Edits to a minibinder against a RimJ/RimL acetyltransferase

The target is a RimJ/RimL family protein N-acetyltransferase from the Terrabacteria group.

Target sequence: MNEQRKIRIRQNNLTIRSAEVTDAEQLTTWWNDGTVMEHAGFPNGLNQSLEETIEQIKSNERRLSQICIIEVSSIPMGEMSYSIGNRYAEIGIKICDVSYQNQGLGKKFIELLIDFLFTNEVLNYAVPIDKIVLDTNLKNERARHVYEEIGFMKVRVNEDAWEDQLGQMQSSVDYEMTRERYGLCRKEW

Starting binder: MRKVVIVRLKNGSVFRYRIDRKFLERLVRQVQRLYRAGLILSLSTNDPNARVYEEDGIVKLEIFD

Co-folded model of the target and the binder:
């Protein structure tokens, strides 16, 4: 069941890999950066210690869900994650290095992760993943465009649903891609 | 008075999620994400007809008639 928990997925010069403790300084820097974290509700960052980040990364050893580093030509430039639920996976992505933003990389990484999630034997062993879900801030227009271009279906808009770290009202959009939809959309990637 | 789930984080942040039957799934999923990341110090609600808690790693929100 849990024999292949950590991952390393490579296509051309793109890599998605499970984070290791040696990534903790980089992740702490990114997660404490408010510009990286603003759409997650932390416009001032997490204010998290290196030790707390190390503990989060070590959880990759105990679960199917993974915190991952994304790389271009072996250079870390962001993070992805996926969480395994009952017949679904939830994903997230942040391109943390601004010099890599707005280049179509998010779309490529998301497509690569979707392929992995729907086809990996370990993740689909006892109970297949029927859909992939995510959400993003309503204000994050670029991310919304990318998800829709990939073929995600908008499920719900959650207007004024929560207050963030600064007490500001936030709205979000829920997206999903079923396994059936993936089969149709994959032909266009 | 707006009914909310109040999430106090270990870093001192306070998030308030509006209790609305249209977004309960979103509320629970977002709080679950924070819980899974180890960020939550405490969960509470100002709604006398609601109960929010964690049981065996699963965040639950119950709303009573």

Structures and binding changes alike are computed predictions, not laboratory measurements.

The first mutant carries Ser13Tyr and Phe15Met in the binder's second strand. Ser13 hydrogen-bonds to target Gln165, and Phe15 lies against target Gly41, Phe42, Trp162, Asp164 and Gln165. With these edits, the complex is predicted to form less readily. Tyr13 touches Gln165 without the hydrogen bond, and Met15 loses Gly41 and Gln165; either loss may matter.

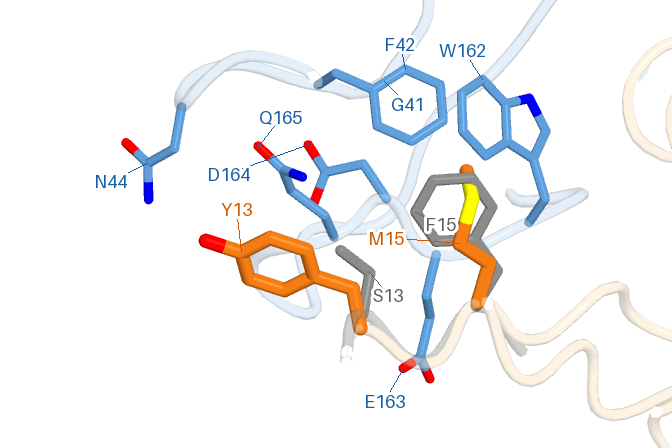
Ser13Tyr and Phe15Met near target Phe42, Trp162 and Gln165, with old side chains gray, new ones orange and target residues blue. Here and below, any dashes link polar atoms that lie close in one sampled model; only those that persist from model to model count as bonds in the text.

Phe23Met and Glu25Ala replace a loop ring resting on target Asn158 and Ala161 and a helix carboxylate paired with target Arg156. Of the starting design and this mutant, the former is predicted to bind far better. The mutant has no reliable placement, perhaps because ring packing and a salt bridge disappear together.

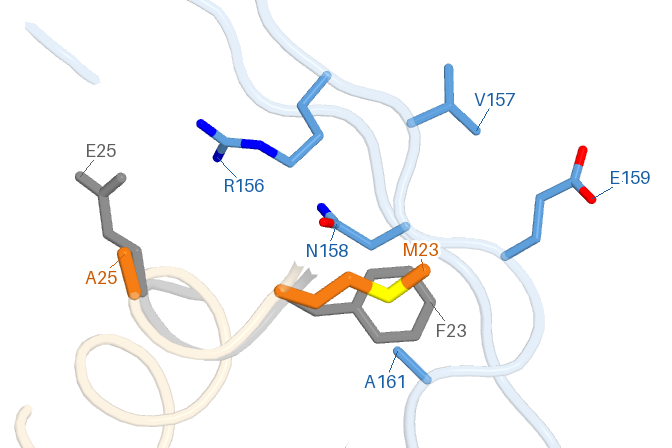
Phe23Met and Glu25Ala overlaid on the earlier pose, near target Arg156, Asn158 and Ala161.

Lys22Ala and Phe23Tyr alter that loop, where Lys22 grazes target Arg156 and Phe23 meets target Asn158 and Ala161. When they are introduced, predicted binding improves, and this mutant becomes the running best. Tyr23 leans on Arg156 and hydrogen-bonds to target Asp174, while Ala22 makes no lasting contact. The added hydroxyl may help, as may removing a positive charge beside Arg156.

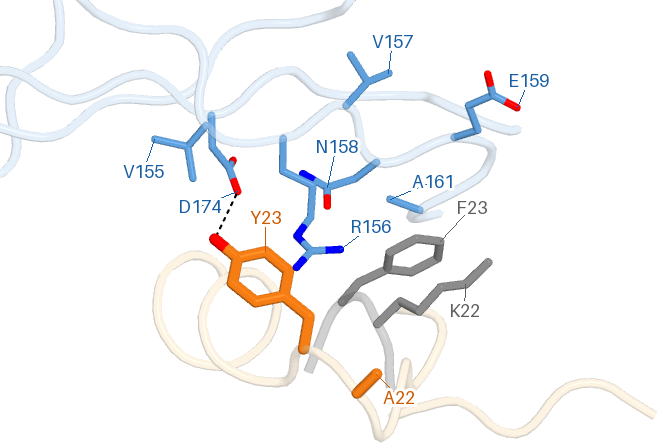
Lys22Ala and Phe23Tyr near target Arg156, Asn158 and Asp174.

Next come Arg2Lys, Ser13Thr, Phe15Leu and Arg16His. Loop residue Arg2 brushes target Asp160 and Met169, Ser13 and Phe15 both meet target Gln165, and Arg16 holds target Glu163 by backbone pairing and a salt bridge. If the binder undergoes these edits, the complex is expected to form far less readily. No dependable pose emerges. Histidine, shorter and mostly neutral, may be unable to keep that salt bridge.

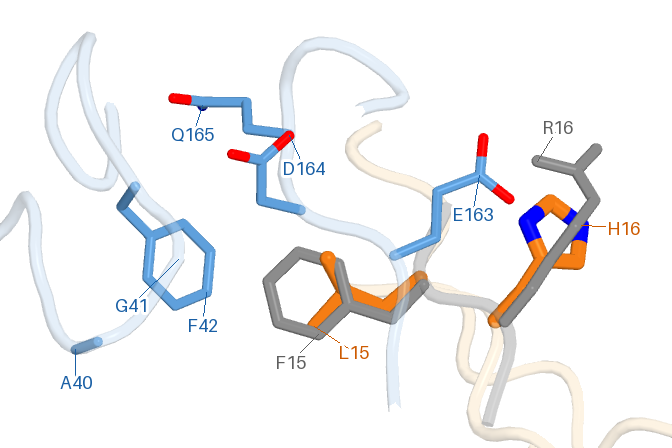
Phe15Leu and Arg16His near target Phe42, Glu163 and Gln165.

Tyr23Val and Arg36Leu change the tyrosine contacting target Arg156 and Asp174 and a helix arginine hydrogen-bonded to target Ser83. Compared with this mutant, the running best is by far the better predicted binder. The mutant's placement is uncertain, possibly because neither aliphatic side chain can replace the hydrogen bonds.

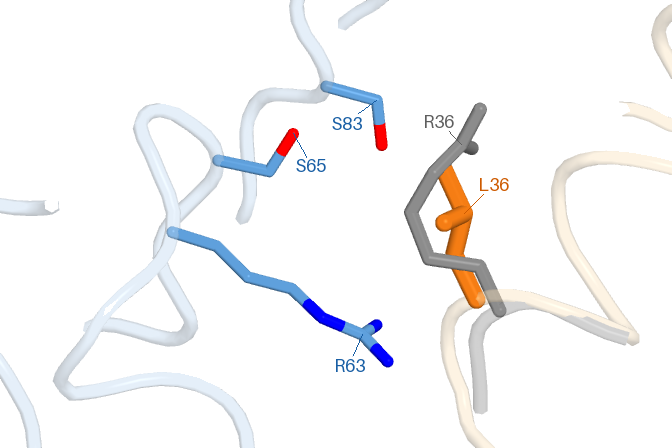
Arg36Leu near target Arg63, Ser65 and Ser83.

Arg26Gln and Arg36Asp replace two helix arginines, the first against target Asn158 and Ala161, the second at target Ser83. With both introduced, predicted binding declines sharply, and no clear pose remains. Removing two positive charges and adding a negative one plausibly suits this largely acidic site poorly.

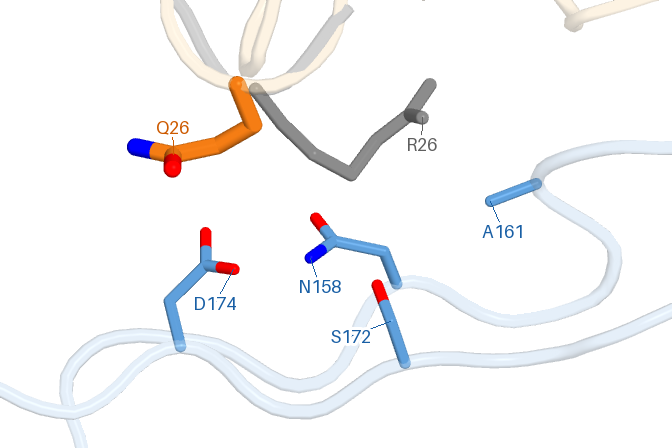
Arg26Gln overlaid on the earlier pose, near target Asn158, Ala161 and Asp174.

Another mutant combines Phe15Leu, Arg18Lys, Arg26Asn and Leu34His. Phe15 and helix residue Leu34 touch target Phe42, strand residue Arg18 bonds to the backbone of target Glu159 through Ala161, and Arg26 meets target Asn158 and Ala161. The complex is predicted to form more readily, and all four edits are carried forward. Asn26 hydrogen-bonds to target Ser172 and Asp174, suggesting that a short amide fits this polar patch, though its contribution is not isolated. Leu15 retains target Asp164 and Gln165, Lys18 retains Ala161, and His34 retains Phe42. Binder Ala22 gains a backbone hydrogen bond to target Arg156, while Tyr23 trades its Asp174 bond for packing against Asn158 and Ala161.

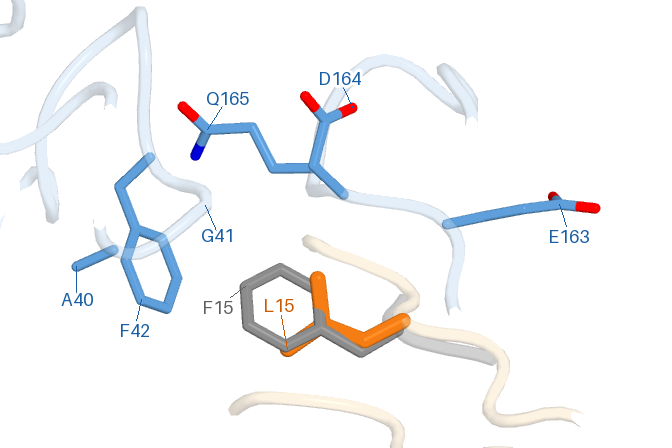
Phe15Leu near target Phe42, Asp164 and Gln165.

Lys18Arg, Tyr23Met, Asn26Ser and Gln30Gly alter residues whose target partners include Ala161, Arg156, Ser172 and Trp162, respectively. Between this mutant and the running best, the latter is expected to bind far better. Arg18 gains a salt bridge to target Glu163, but binder Arg2 and Arg16 lose theirs. Met23 keeps only target Asn158, Ser26 only target Asp174, and Gly30 leaves Trp162. Thinner packing is a likely cause, and glycine may also loosen the helix.

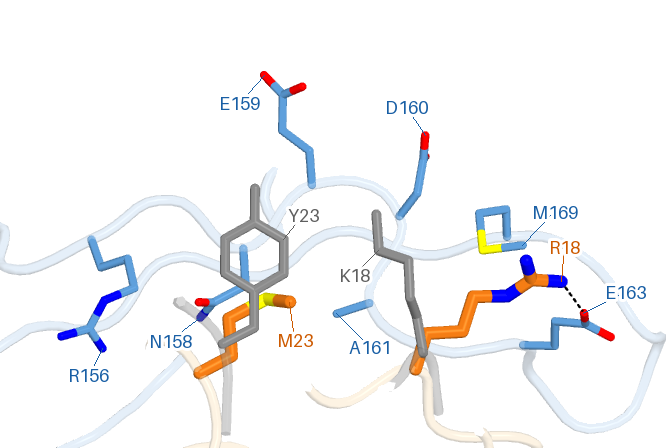
Lys18Arg and Tyr23Met near target Asn158, Ala161 and Glu163.

Tyr35Leu in the helix and Ile58Glu in the fifth strand change residues without persistent target contacts. When they enter the running best, predicted binding declines steeply. Neither replacement engages the target, yet binder Ala22 loses its bond to target Arg156, and binder Arg29 its packing against target Glu90. Direct contacts do not explain this; the binder's own fold may be disturbed.

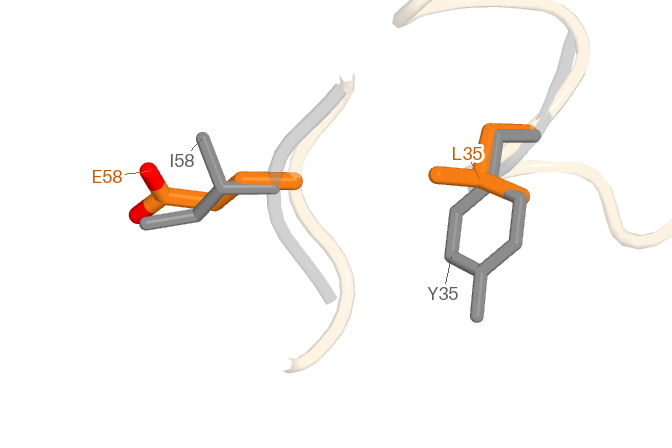
Tyr35Leu and Ile58Glu, with the old binder overlaid on the new pose and no target residue close enough to draw.

Lys18Arg and Asn26Ser return with Gln30Arg and Ala37Ser. Lys18 pairs with target Ala161, Asn26 bonds to target Ser172 and Asp174, Gln30 rests on target Trp162, and Ala37 skims target Gln56. With these edits, the complex is predicted to form far less readily. There is no trustworthy pose, but serine may be too short at 26, and Arg30 may crowd the helix's other arginines.

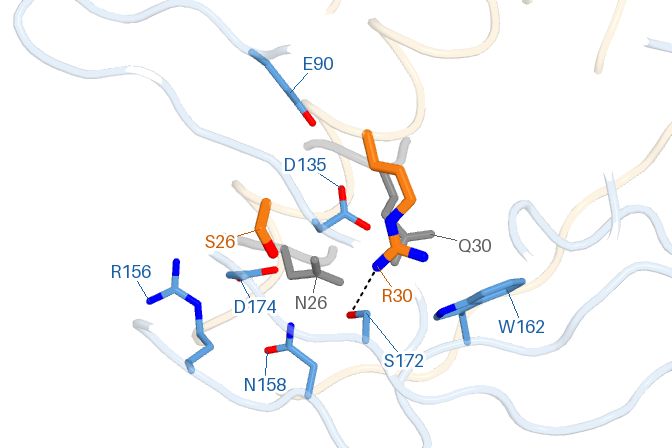
Gln30Arg and Asn26Ser near target Trp162, Ser172 and Asp174.

Leu9Lys, Val14Leu, Leu15Phe and Arg33His span the strands and helix. Leu9 touches target Phe42, Val14 lightly and Leu15 more fully meet target Asp164 and Gln165, and Arg33 forms salt bridges with target Glu90 and Asp135. Of the two designs, the running best is much the better predicted binder. The mutant cannot be placed reliably. A charge beside Phe42 and the removal of Arg33 are both plausible causes.

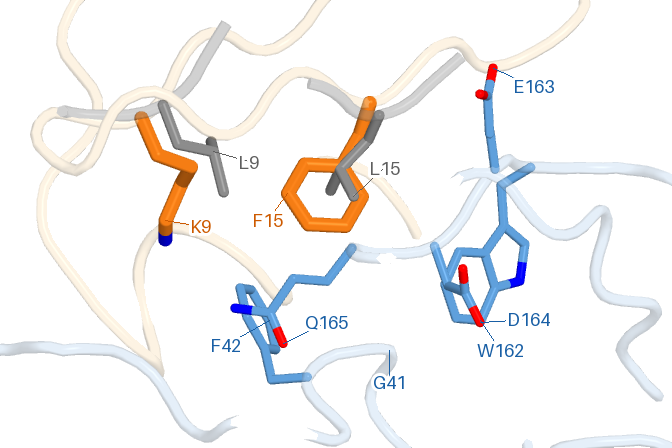
Leu15Phe and Leu9Lys near target Phe42, Trp162 and Gln165.

Arg33Phe and Arg36Lys replace the arginine bridging target Glu90 and Asp135 and the one bonded to target Ser83, close to the like charge of target Arg63. Once they are introduced, predicted binding falls heavily, with no settled pose. Phenylalanine cannot pair with carboxylates, which may explain this, although the shorter lysine could contribute.

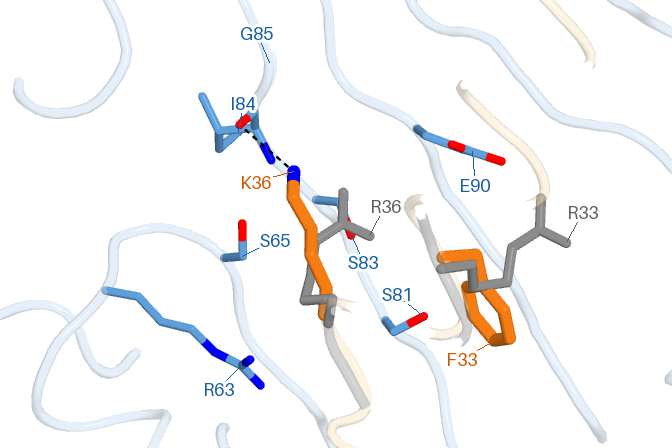
Arg33Phe and Arg36Lys near target Arg63, Ser83 and Glu90.

Arg29Asn and Gln30Trp edit neighbors in the helix. Arg29 lies against target Glu90 and Val133 and pairs with target Asp174, while Gln30 touches target Trp162. If the binder takes both, the complex is expected to form far less readily. The pose changes: Trp30 meets target Phe42 and Leu46, and Asn29 only grazes target Gln48, Glu52 and Gln56. Lost charge pairing and added bulk may displace the helix.

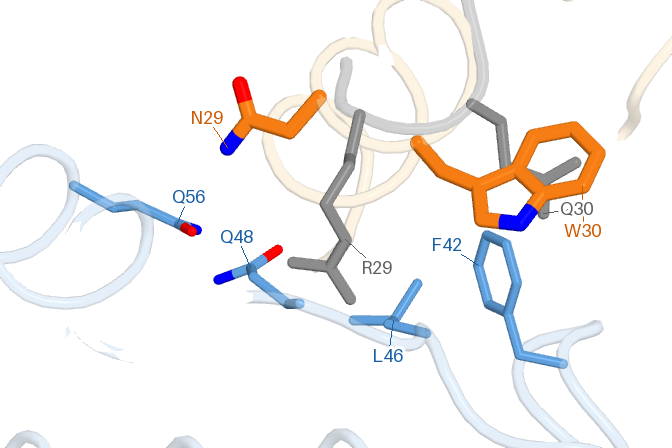
Arg29Asn and Gln30Trp near target Phe42, Leu46 and Gln56, with the old binder overlaid on the new pose.

Ser13Asp, Ala22Lys, Tyr23Gln and His34Leu come together. Ser13 bonds to target Gln165, Ala22 and Tyr23 engage target Arg156, and His34 touches target Phe42. Neither this mutant nor the running best is clearly the better predicted binder, so the edits are not kept. Asp13, Lys22 and Leu34 preserve their positions' contacts. Gln23 leaves Arg156 but touches target Asn158 and hydrogen-bonds to the backbone of target Glu159, which may offset the missing ring.

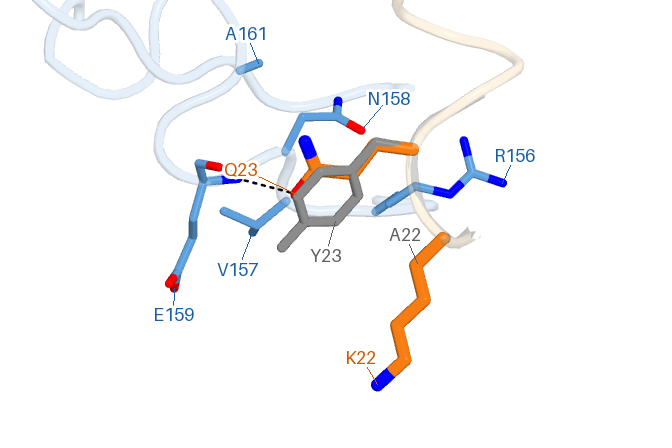
Tyr23Gln and Ala22Lys near target Arg156, Asn158 and Glu159.

Tyr23Trp and Gln30Met replace the ring lying across target Arg156, Asn158 and Ala161 and the amide against target Trp162. When they are introduced, predicted binding declines greatly. No convincing pose results; the indole may be too large, or position 30 may need glutamine's polarity.

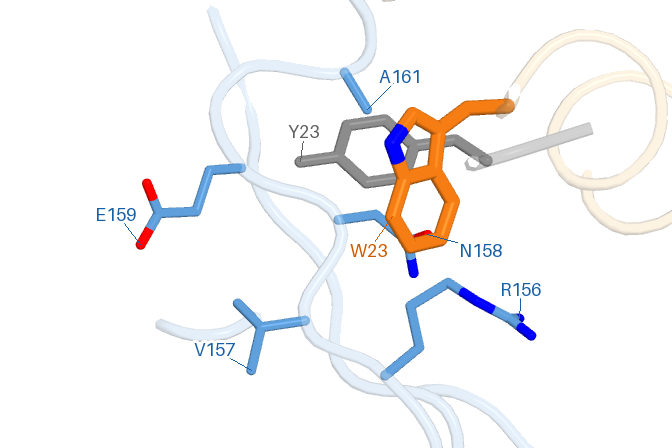
Tyr23Trp overlaid on the earlier pose, near target Arg156, Asn158 and Ala161.

Leu9Phe, Lys18Arg, Tyr23Phe and Asn26Arg change residues whose target partners include Phe42, Ala161, Arg156 and Asp174, respectively. With these edits, the complex is predicted to form far less readily. Phe9 and Arg18 keep those partners, but Phe23 holds only Arg156, and Arg26 bonds to target Asn158 instead of Ser172 and Asp174. Binder Ala22 and Glu25 lose their bonds to Arg156, and binder Gln30 leaves target Trp162, suggesting that the loop and early helix sit less snugly.

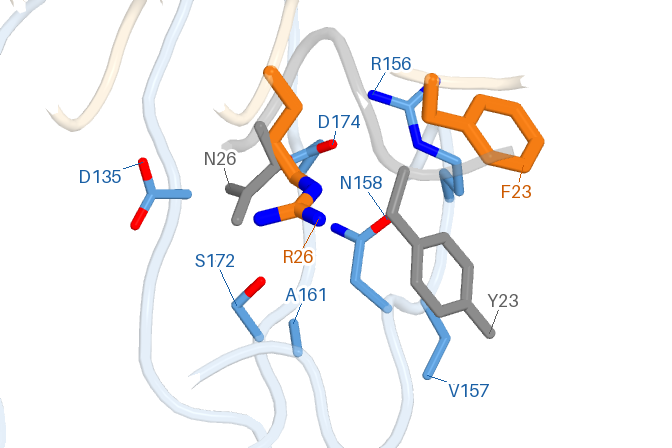
Asn26Arg and Tyr23Phe near target Arg156, Asn158 and Asp174.

The overall best is the seventh mutant, which carries Phe15Leu, Arg18Lys, Lys22Ala, Phe23Tyr, Arg26Asn and Leu34His. It is predicted to bind far better than the start, with a confidently modelled interface.

Final binder: MRKVVIVRLKNGSVLRYKIDRAYLENLVRQVQRHYRAGLILSLSTNDPNARVYEEDGIVKLEIFD

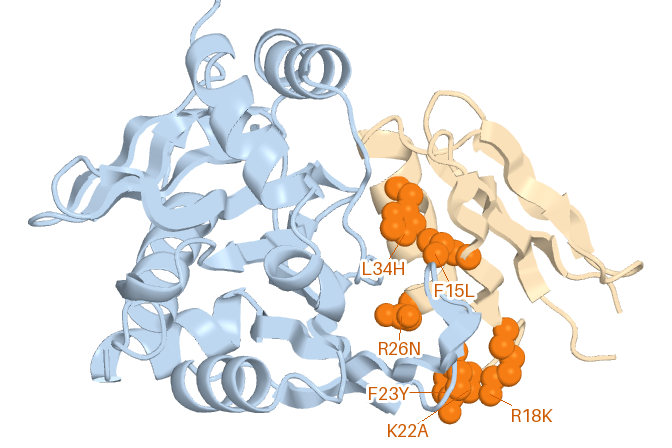
The whole final complex, with the target pale blue, the binder pale orange and side chains that differ from the start as orange spheres.

The predictions favor a binder strand whose positions 16 and 18 pair with the backbone of target Glu163 and Ala161, with Arg16 adding a salt bridge. Binder Leu9 and either histidine or leucine at 34 cover target Phe42, while binder Tyr17 and Gln30 meet target Trp162. In the helix, they favor complementary charges: Glu25 for target Arg156, Arg29 for target Asp174, and Arg33 for target Glu90 and Asp135. Hydrogen bonds come from a short amide at 26, facing target Ser172 and Asp174, and from Arg36 at target Ser83. Binder position 23 appears to suit a side chain that can both pack and hydrogen-bond, such as tyrosine or glutamine.

Because every mutant combines edits, these preferences are inferences. The predictions argue against stripping the binder's helix arginines, putting a charge at 9, using methionine, valine or tryptophan at 23, replacing Gln30, or assuming that Tyr35 and Ile58 are free to change because they lie off the interface.